A binder to the bacterial antibiotic biosynthesis monooxygenase faced a chemically mixed site, where leucines, prolines and other nonpolar residues lay among glutamates and arginine, across helices, strands and loops. Covering such a surface displaces water from oily and charged groups alike. Every structure and binding effect described here came from computation, not measurement.

Target sequence: MEKLTVLAEMRARTGKESQLRSALLDLVGPTHAEEGCLDYDLHESLDEKGLFWFYENWTSAEALEKHLGSAHLQALPAKLEGLLDGPVRIIRCRRLHAPKSSGGSAGR

Starting nanobody: EVQLVESGGGLVQAGGSLRLSCAASGSISFIFKMGWYRQAPGKQRVVVASINVLGFTDYSNSVKGRFTISRDNAKNTVYLQMNSLKPEDTAVYYCWLLDLLNNEYWGQGTQVTVSS

In silico complex, binder last:
Amino acid sequence: MEKLTVLAEMRARTGKESQLRSALLDLVGPTHAEEGCLDYDLHESLDEKGLFWFYENWTSAEALEKHLGSAHLQALPAKLEGLLDGPVRIIRCRRLHAPKSSGGSAGR
Amino acid sequence: EVQLVESGGGLVQAGGSLRLSCAASGSISFIFKMGWYRQAPGKQRVVVASINVLGFTDYSNSVKGRFTISRDNAKNTVYLQMNSLKPEDTAVYYCWLLDLLNNEYWGQGTQVTVSS
Repeated sequence: MEKLTVLAEMRARTGKESQLRSALLDLVGPTHAEEGCLDYDLHESLDEKGLFWFYENWTSAEALEKHLGSAHLQALPAKLEGLLDGPVRIIRCRRLHAPKSSGGSAGR
Repeated sequence: EVQLVESGGGLVQAGGSLRLSCAASGSISFIFKMGWYRQAPGKQRVVVASINVLGFTDYSNSVKGRFTISRDNAKNTVYLQMNSLKPEDTAVYYCWLLDLLNNEYWGQGTQVTVSS
């Protein structure tokens, strides 16, 4: 099973930006503790207020499956009720090249 | 193998409602998304609505506010509630399933006809 990259996009309703940010930040700790989570990085757009992205790397499709079935992910839609402007997009990607080496870690 | 079985199509007057359902069965891997596409006579098959494994939905602009997609995870079944139907909604509606391994599966389609 090859590694998977995921890009997840969430856009806040006007006036709900802080609430969305807080709800998404709450996912970071529990997700970092999951076996097979290589990266789970929340970003906020500098160009569009209230637009957020997760950049994720998983050791395998099985690791991603366990993540998507986790209690903290399964609870997410209810926590985001009323906070979103438009759909949540979850896009699975295959990395096409080796990442640039940094920080000395070879285990990613 | 995966099989998708649609039901609920038929004839309805403009302004009316229909509810489509699609049950997935067989050797199903992890379901990533399910949804509905439609193909009107002489046109290409286009997306109508989708719902992912977490319950997040997406709709084409032409159906927003009129159609609602939902899912019963225990039954691997997806539903499309179609309200305020218009003659332009006339099409064959296809159930669609995308698994986590990027395999796609399609139903045989169910005809929806909206008369004026």

Residues are numbered sequentially along each chain, not by an antibody scheme. All edits were to the binder, each round starting from the running best.

## Round 1: Phe56→Ser and Leu100→Ile

Phe56, in the binder's CDR2 loop, lay against target Pro77, Leu80, Leu84 and Val88. Leu100, in CDR3, touched target Leu64 and Glu65 and made a backbone hydrogen bond to Arg92. With serine and isoleucine in their places, the design was predicted to bind worse and was dropped. It had no reliable pose; losing the large nonpolar ring was a plausible cause.

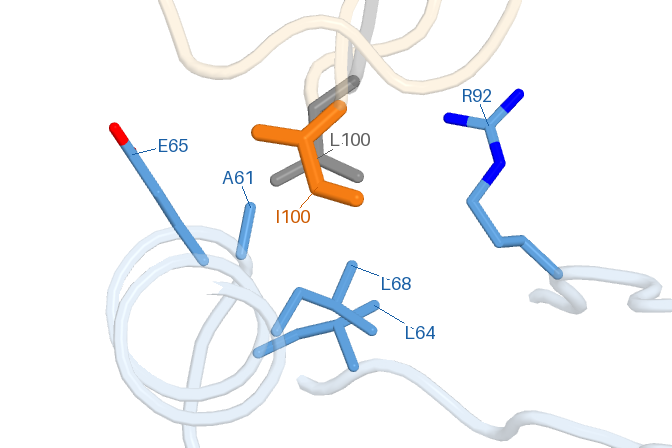
Leu100→Ile is shown with the old side chain gray, the new one orange, and target residues, including Leu64, Glu65 and Arg92, blue. Here and below, any dashes link polar atoms that lie close in one sampled model; only those that persist from model to model count as bonds in the text.

## Round 2: Leu54→Phe and Phe56→Tyr

These CDR2 edits enlarged Leu54, which touched target Leu68 and Leu73, and added a hydroxyl to Phe56. The pair was expected to hurt and was not kept. The binder's placement was uncertain, and neither edit could be singled out.

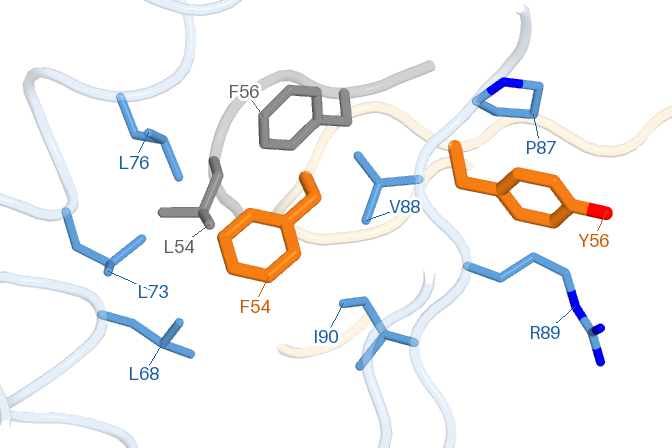
Leu54→Phe and Phe56→Tyr appear with target Leu68, Leu73, Pro87 and Val88.

## Round 3: Val53→Phe and Leu98→Ala

Val53 in CDR2 rested on target Leu68, while Leu98 in CDR3 only grazed Arg92. Predicted binding hardly changed, so the running best stood. Phe53 reached target Ile90 as well as Leu68, Ala98 made no lasting contact, and binder Leu101 met target Leu4. The added contacts brought no evident net benefit.

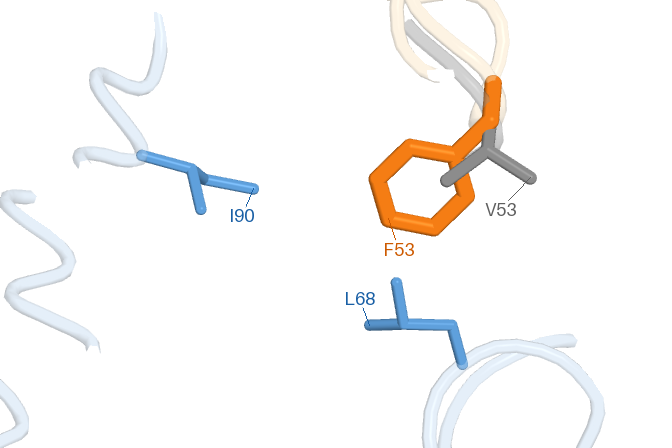
Val53→Phe appears with target Leu68 and Ile90.

## Round 4: Phe56→Tyr

Phe56, in its nonpolar cluster around target Leu80, alone became tyrosine. The variant was less likely to bind, by the model, and was discarded. No dependable pose emerged, but the hydroxyl probably lacked a partner to repay its removal from water.

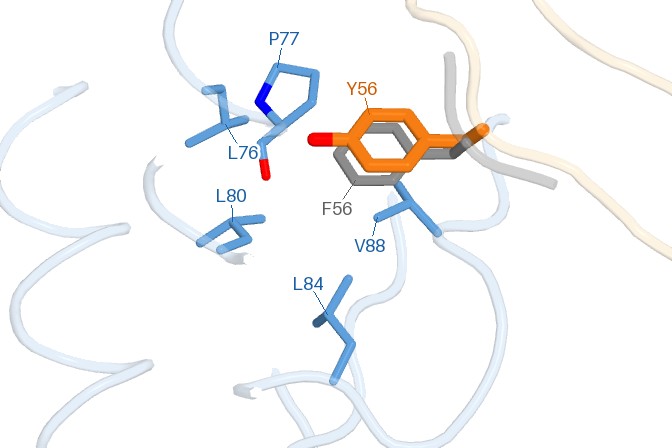
Phe56→Tyr appears with target Pro77, Leu80, Leu84 and Val88.

## Round 5: Phe32→Tyr and Leu101→Gly

Phe32 in CDR1 lay on target Ile90 and Arg92; Leu101 in CDR3 brushed Ala61 and Arg92. Together the edits were predicted to be harmless but no improvement, and were not carried forward. Tyr32 stayed against Arg92 and hydrogen-bonded to the Ile90 backbone, while Gly101 skimmed Arg92. The new bond may merely have offset lost packing.

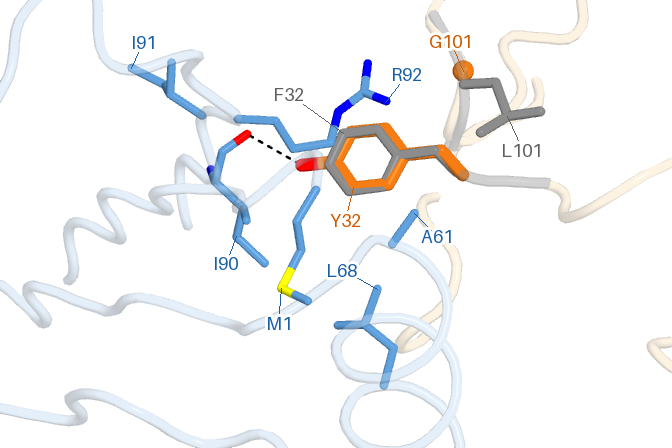
Phe32→Tyr and Leu101→Gly appear with target Ala61, Ile90 and Arg92.

## Round 6: Phe30→Val and Phe56→Val

Valine replaced both Phe30, which in CDR1 touched target Glu65 and Leu68, and Phe56 in the nonpolar cluster. This was predicted to be harmful, leaving the starting design as the running best. The pose was unresolved; valine was perhaps too short to replace one or both rings.

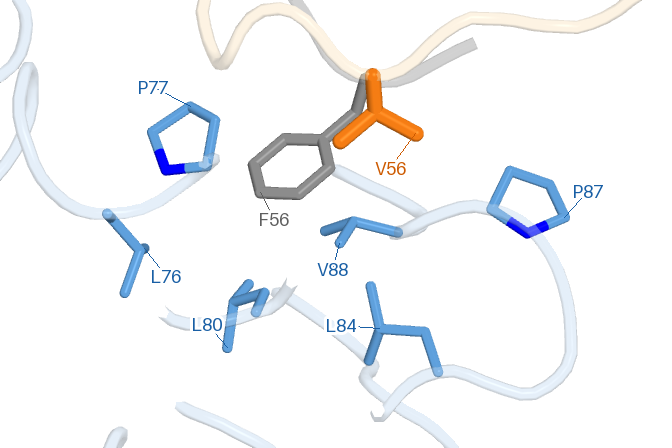
Phe56→Val appears with target Pro77, Leu80, Leu84 and Val88.

## Round 7: Phe30→Tyr

Phe30, against target Glu65 and Leu68, gained a hydroxyl. The edit was expected to help and entered the running best. Tyr30 lay along target Ala61, Glu62 and Glu65, with a backbone hydrogen bond to Glu65, and binder Leu98 settled against target Arg92. This polar stretch of helix probably suited a more polar ring.

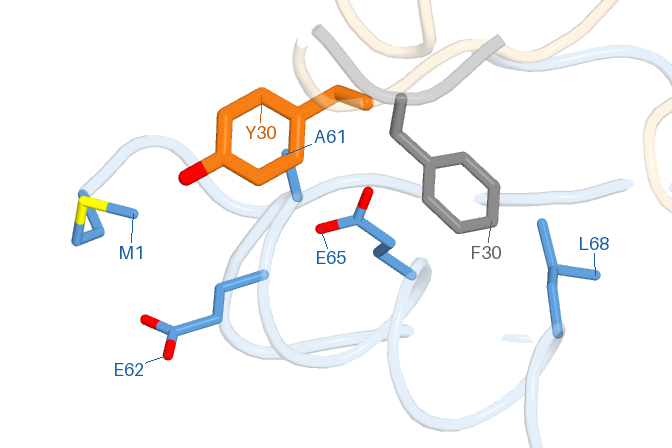
Phe30→Tyr appears with target Ala61, Glu62, Glu65 and Leu68.

## Round 8: Leu54→Phe

Leu54, still touching target Leu68 and Leu73, was enlarged on its own. The design was predicted to bind worse, and leucine stayed. No trustworthy pose was available, although the ring may have fitted poorly among the neighbours it then had.

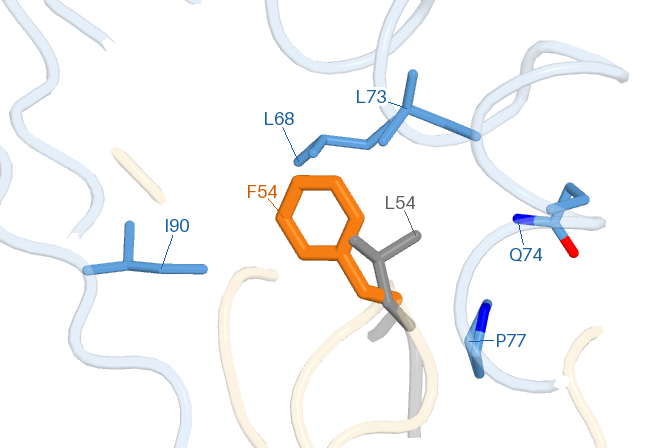
Leu54→Phe appears with target Leu68, Leu73 and Ile90.

## Round 9: Leu54→Phe and Leu98→Asp

The same edit was paired with aspartate in place of Leu98, which rested on target Arg92. By the model, this variant was far less likely to bind, and it was set aside. It could not be placed reliably; an acid left without a partner might have compounded the ring's cost.

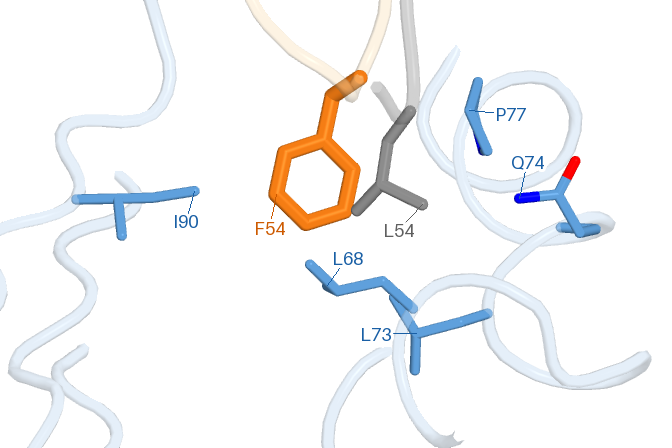
Leu54→Phe appears with target Leu68, Leu73, Gln74 and Pro77.

## Round 10: Asn52→Phe and Leu98→Asp

Asn52 in CDR2 scarcely reached target Ile90, and Leu98 still lay against Arg92. With both replaced, the design was predicted to bind far better and became the running best. Phe52 covered Ile90, and Asp98 formed a salt bridge with Arg92. Elsewhere, binder Tyr30 and Phe32 met target Leu68 as Val53 left it, and Tyr30 lost its hydrogen bond. Neither edit was tested alone, but given round 9, the new ring may have helped position the charge pair.

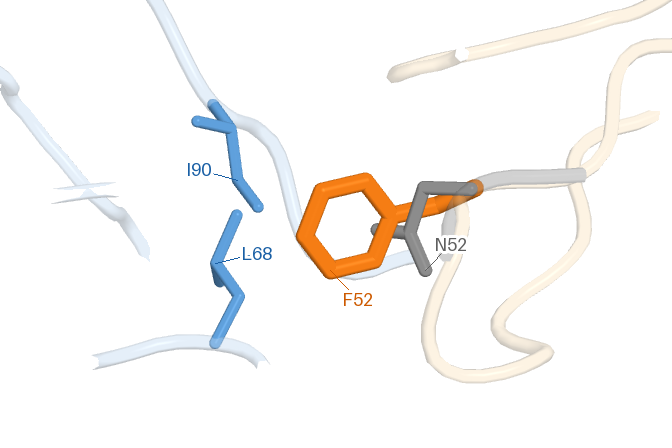
Asn52→Phe appears with target Leu68 and Ile90.

## Round 11: Leu54→Phe and Leu100→Ile

Leu54 now touched only target Leu73, while Leu100 contacted Ala61, Leu64 and Glu65. The pair was predicted to be helpful, and both edits were carried forward. Phe54 spanned target Leu68, Leu73 and Ile90; Ile100 kept its predecessor's contacts and made a backbone hydrogen bond to Arg92. Both edits had featured in earlier losses, so the remodelled interface, or their pairing, probably changed how they fitted.

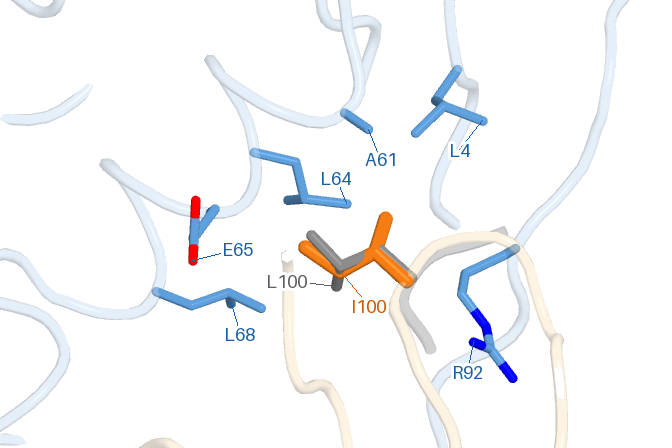
Leu100→Ile appears with target Ala61, Leu64, Glu65 and Arg92.

## Round 12: Phe56→Tyr and Thr57→Lys

Phe56 now sat among target Leu76, Pro77, Leu80, Leu84 and Val88, and its neighbour Thr57 brushed Pro87. These edits were expected to hurt badly and were dropped. Tyr56 retained only Leu84 and Val88, and Lys57 found no steady partner. Partial withdrawal from the cluster was the likely cost.

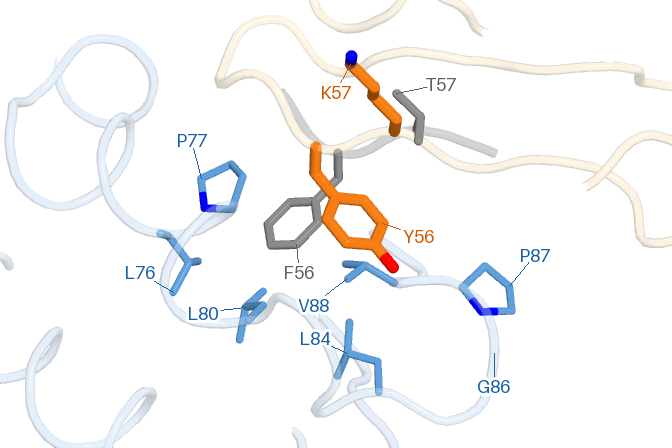
Phe56→Tyr and Thr57→Lys appear with target Leu80, Leu84, Pro87 and Val88.

## Round 13: Phe56→Tyr

Phe56, with the same nonpolar partners, was the only residue edited. Predicted binding was far worse, so the running best held. The binder shifted, and Tyr56 lay outside the cluster, against target Pro87 and Arg89. One hydroxyl apparently sufficed to dislodge the ring.

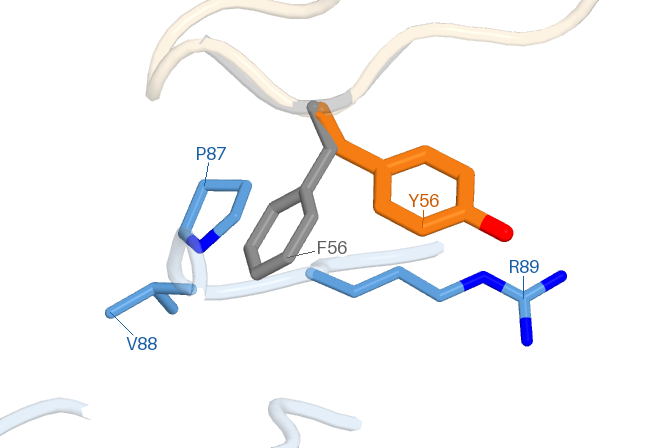
Phe56→Tyr appears with target Pro87, Val88 and Arg89, the old binder laid onto the new pose.

## Round 14: Phe56→Tyr and Leu101→Asn

Tyrosine at 56 was combined with asparagine in place of Leu101, which touched target Leu4 and Ala61. The model made binding much less likely, and neither edit was kept. The pose shifted, Tyr56 again moved to target Pro87 and Arg89, and Asn101 only grazed Ala61 and Arg92. The tyrosine alone could have explained the loss.

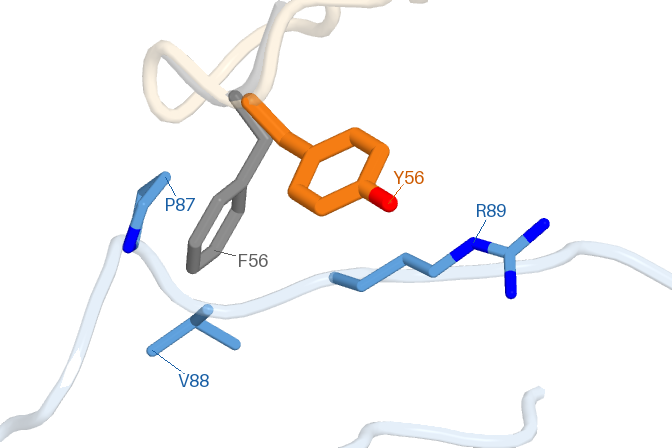
With the old binder laid onto the new pose, Phe56→Tyr appears beside target Pro87, Val88 and Arg89.

## Round 15: Phe56→Ser

Serine removed the Phe56 ring from the target's nonpolar cluster altogether. The edit was predicted to be very harmful and was discarded. No credible pose remained, presumably because a small polar group could not cover that surface.

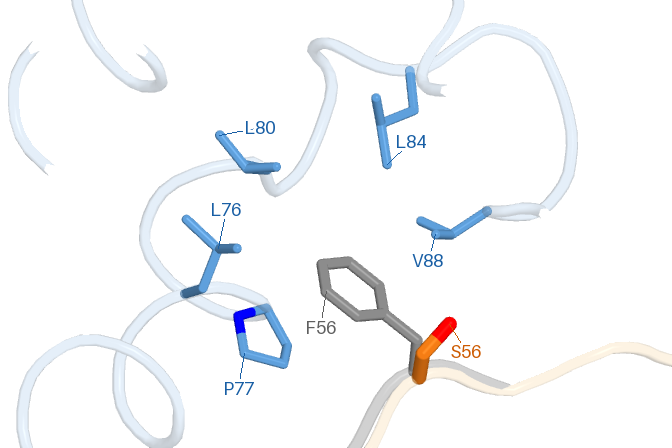
Phe56→Ser appears with target Leu76, Leu80 and Val88, the variant laid onto the earlier design's pose.

## Round 16: Tyr30→Thr and Phe32→Tyr

Tyr30 touched target Met1, Ala61, Glu62 and Glu65, while Phe32 touched Leu68, Ile90 and Arg92. The variant was predicted to bind far worse and was not kept. Thr30 held only Glu65, albeit with a hydrogen bond, and Tyr32 lost Ile90. Binder Ile100 and Leu101 also parted from target Glu65 and Leu4, respectively. Reduced packing probably explained the result, though the edits were not separated.

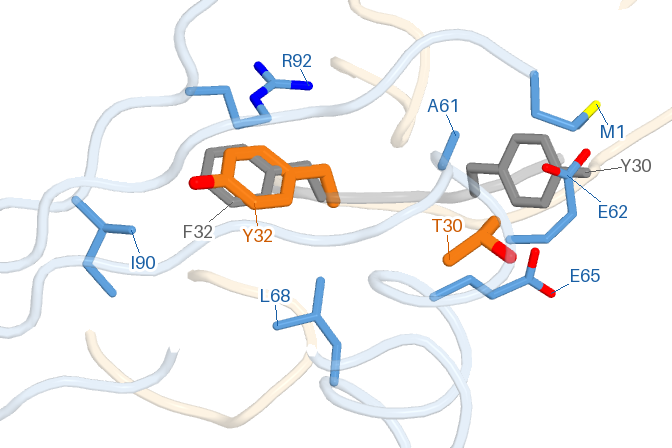
Tyr30→Thr and Phe32→Tyr appear with target Glu65, Leu68, Ile90 and Arg92.

## What the target wanted

The overall best arose in round 11. It carried Phe30→Tyr, Asn52→Phe, Leu54→Phe, Leu98→Asp and Leu100→Ile, and was predicted to bind far better than the start, through a confidently modelled interface.

Final sequence: EVQLVESGGGLVQAGGSLRLSCAASGSISYIFKMGWYRQAPGKQRVVVASIFVFGFTDYSNSVKGRFTISRDNAKNTVYLQMNSLKPEDTAVYYCWLDDILNNEYWGQGTQVTVSS

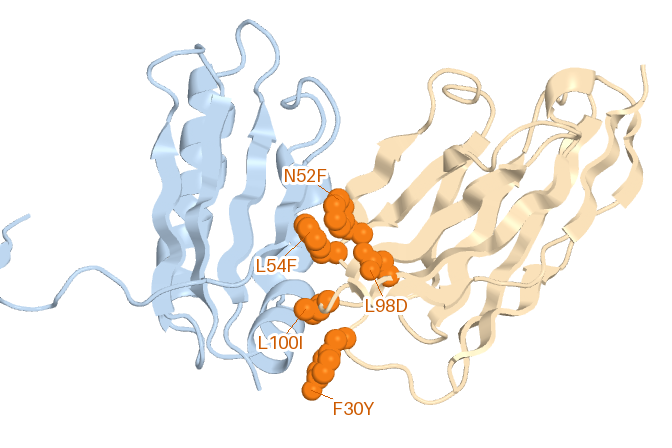
The final complex is shown with the target pale blue, the binder pale orange, and side chains that differ from the start as orange spheres.

The predictions favored a broad aromatic face. Binder Phe56 occupied the cluster around target Leu80, while Phe32, Phe52 and Phe54 gathered around target Ile90, with Phe54 also reaching Leu68 and Leu73. Polarity was favored where the target offered it: binder Tyr30 beside the helical glutamates, and Asp98, introduced with Phe52, opposite Arg92. Binder Asp99 and Ile100 added backbone hydrogen bonds to that arginine, and the aliphatic Ile100 and Leu101 covered the area around target Ala61.

The predictions argued against giving position 56 a hydroxyl or a smaller side chain, and both designs that shrank position 30, each alongside another edit, fared worse. Phenylalanine at 54 was favored only in the company of Phe52, Asp98 and Ile100.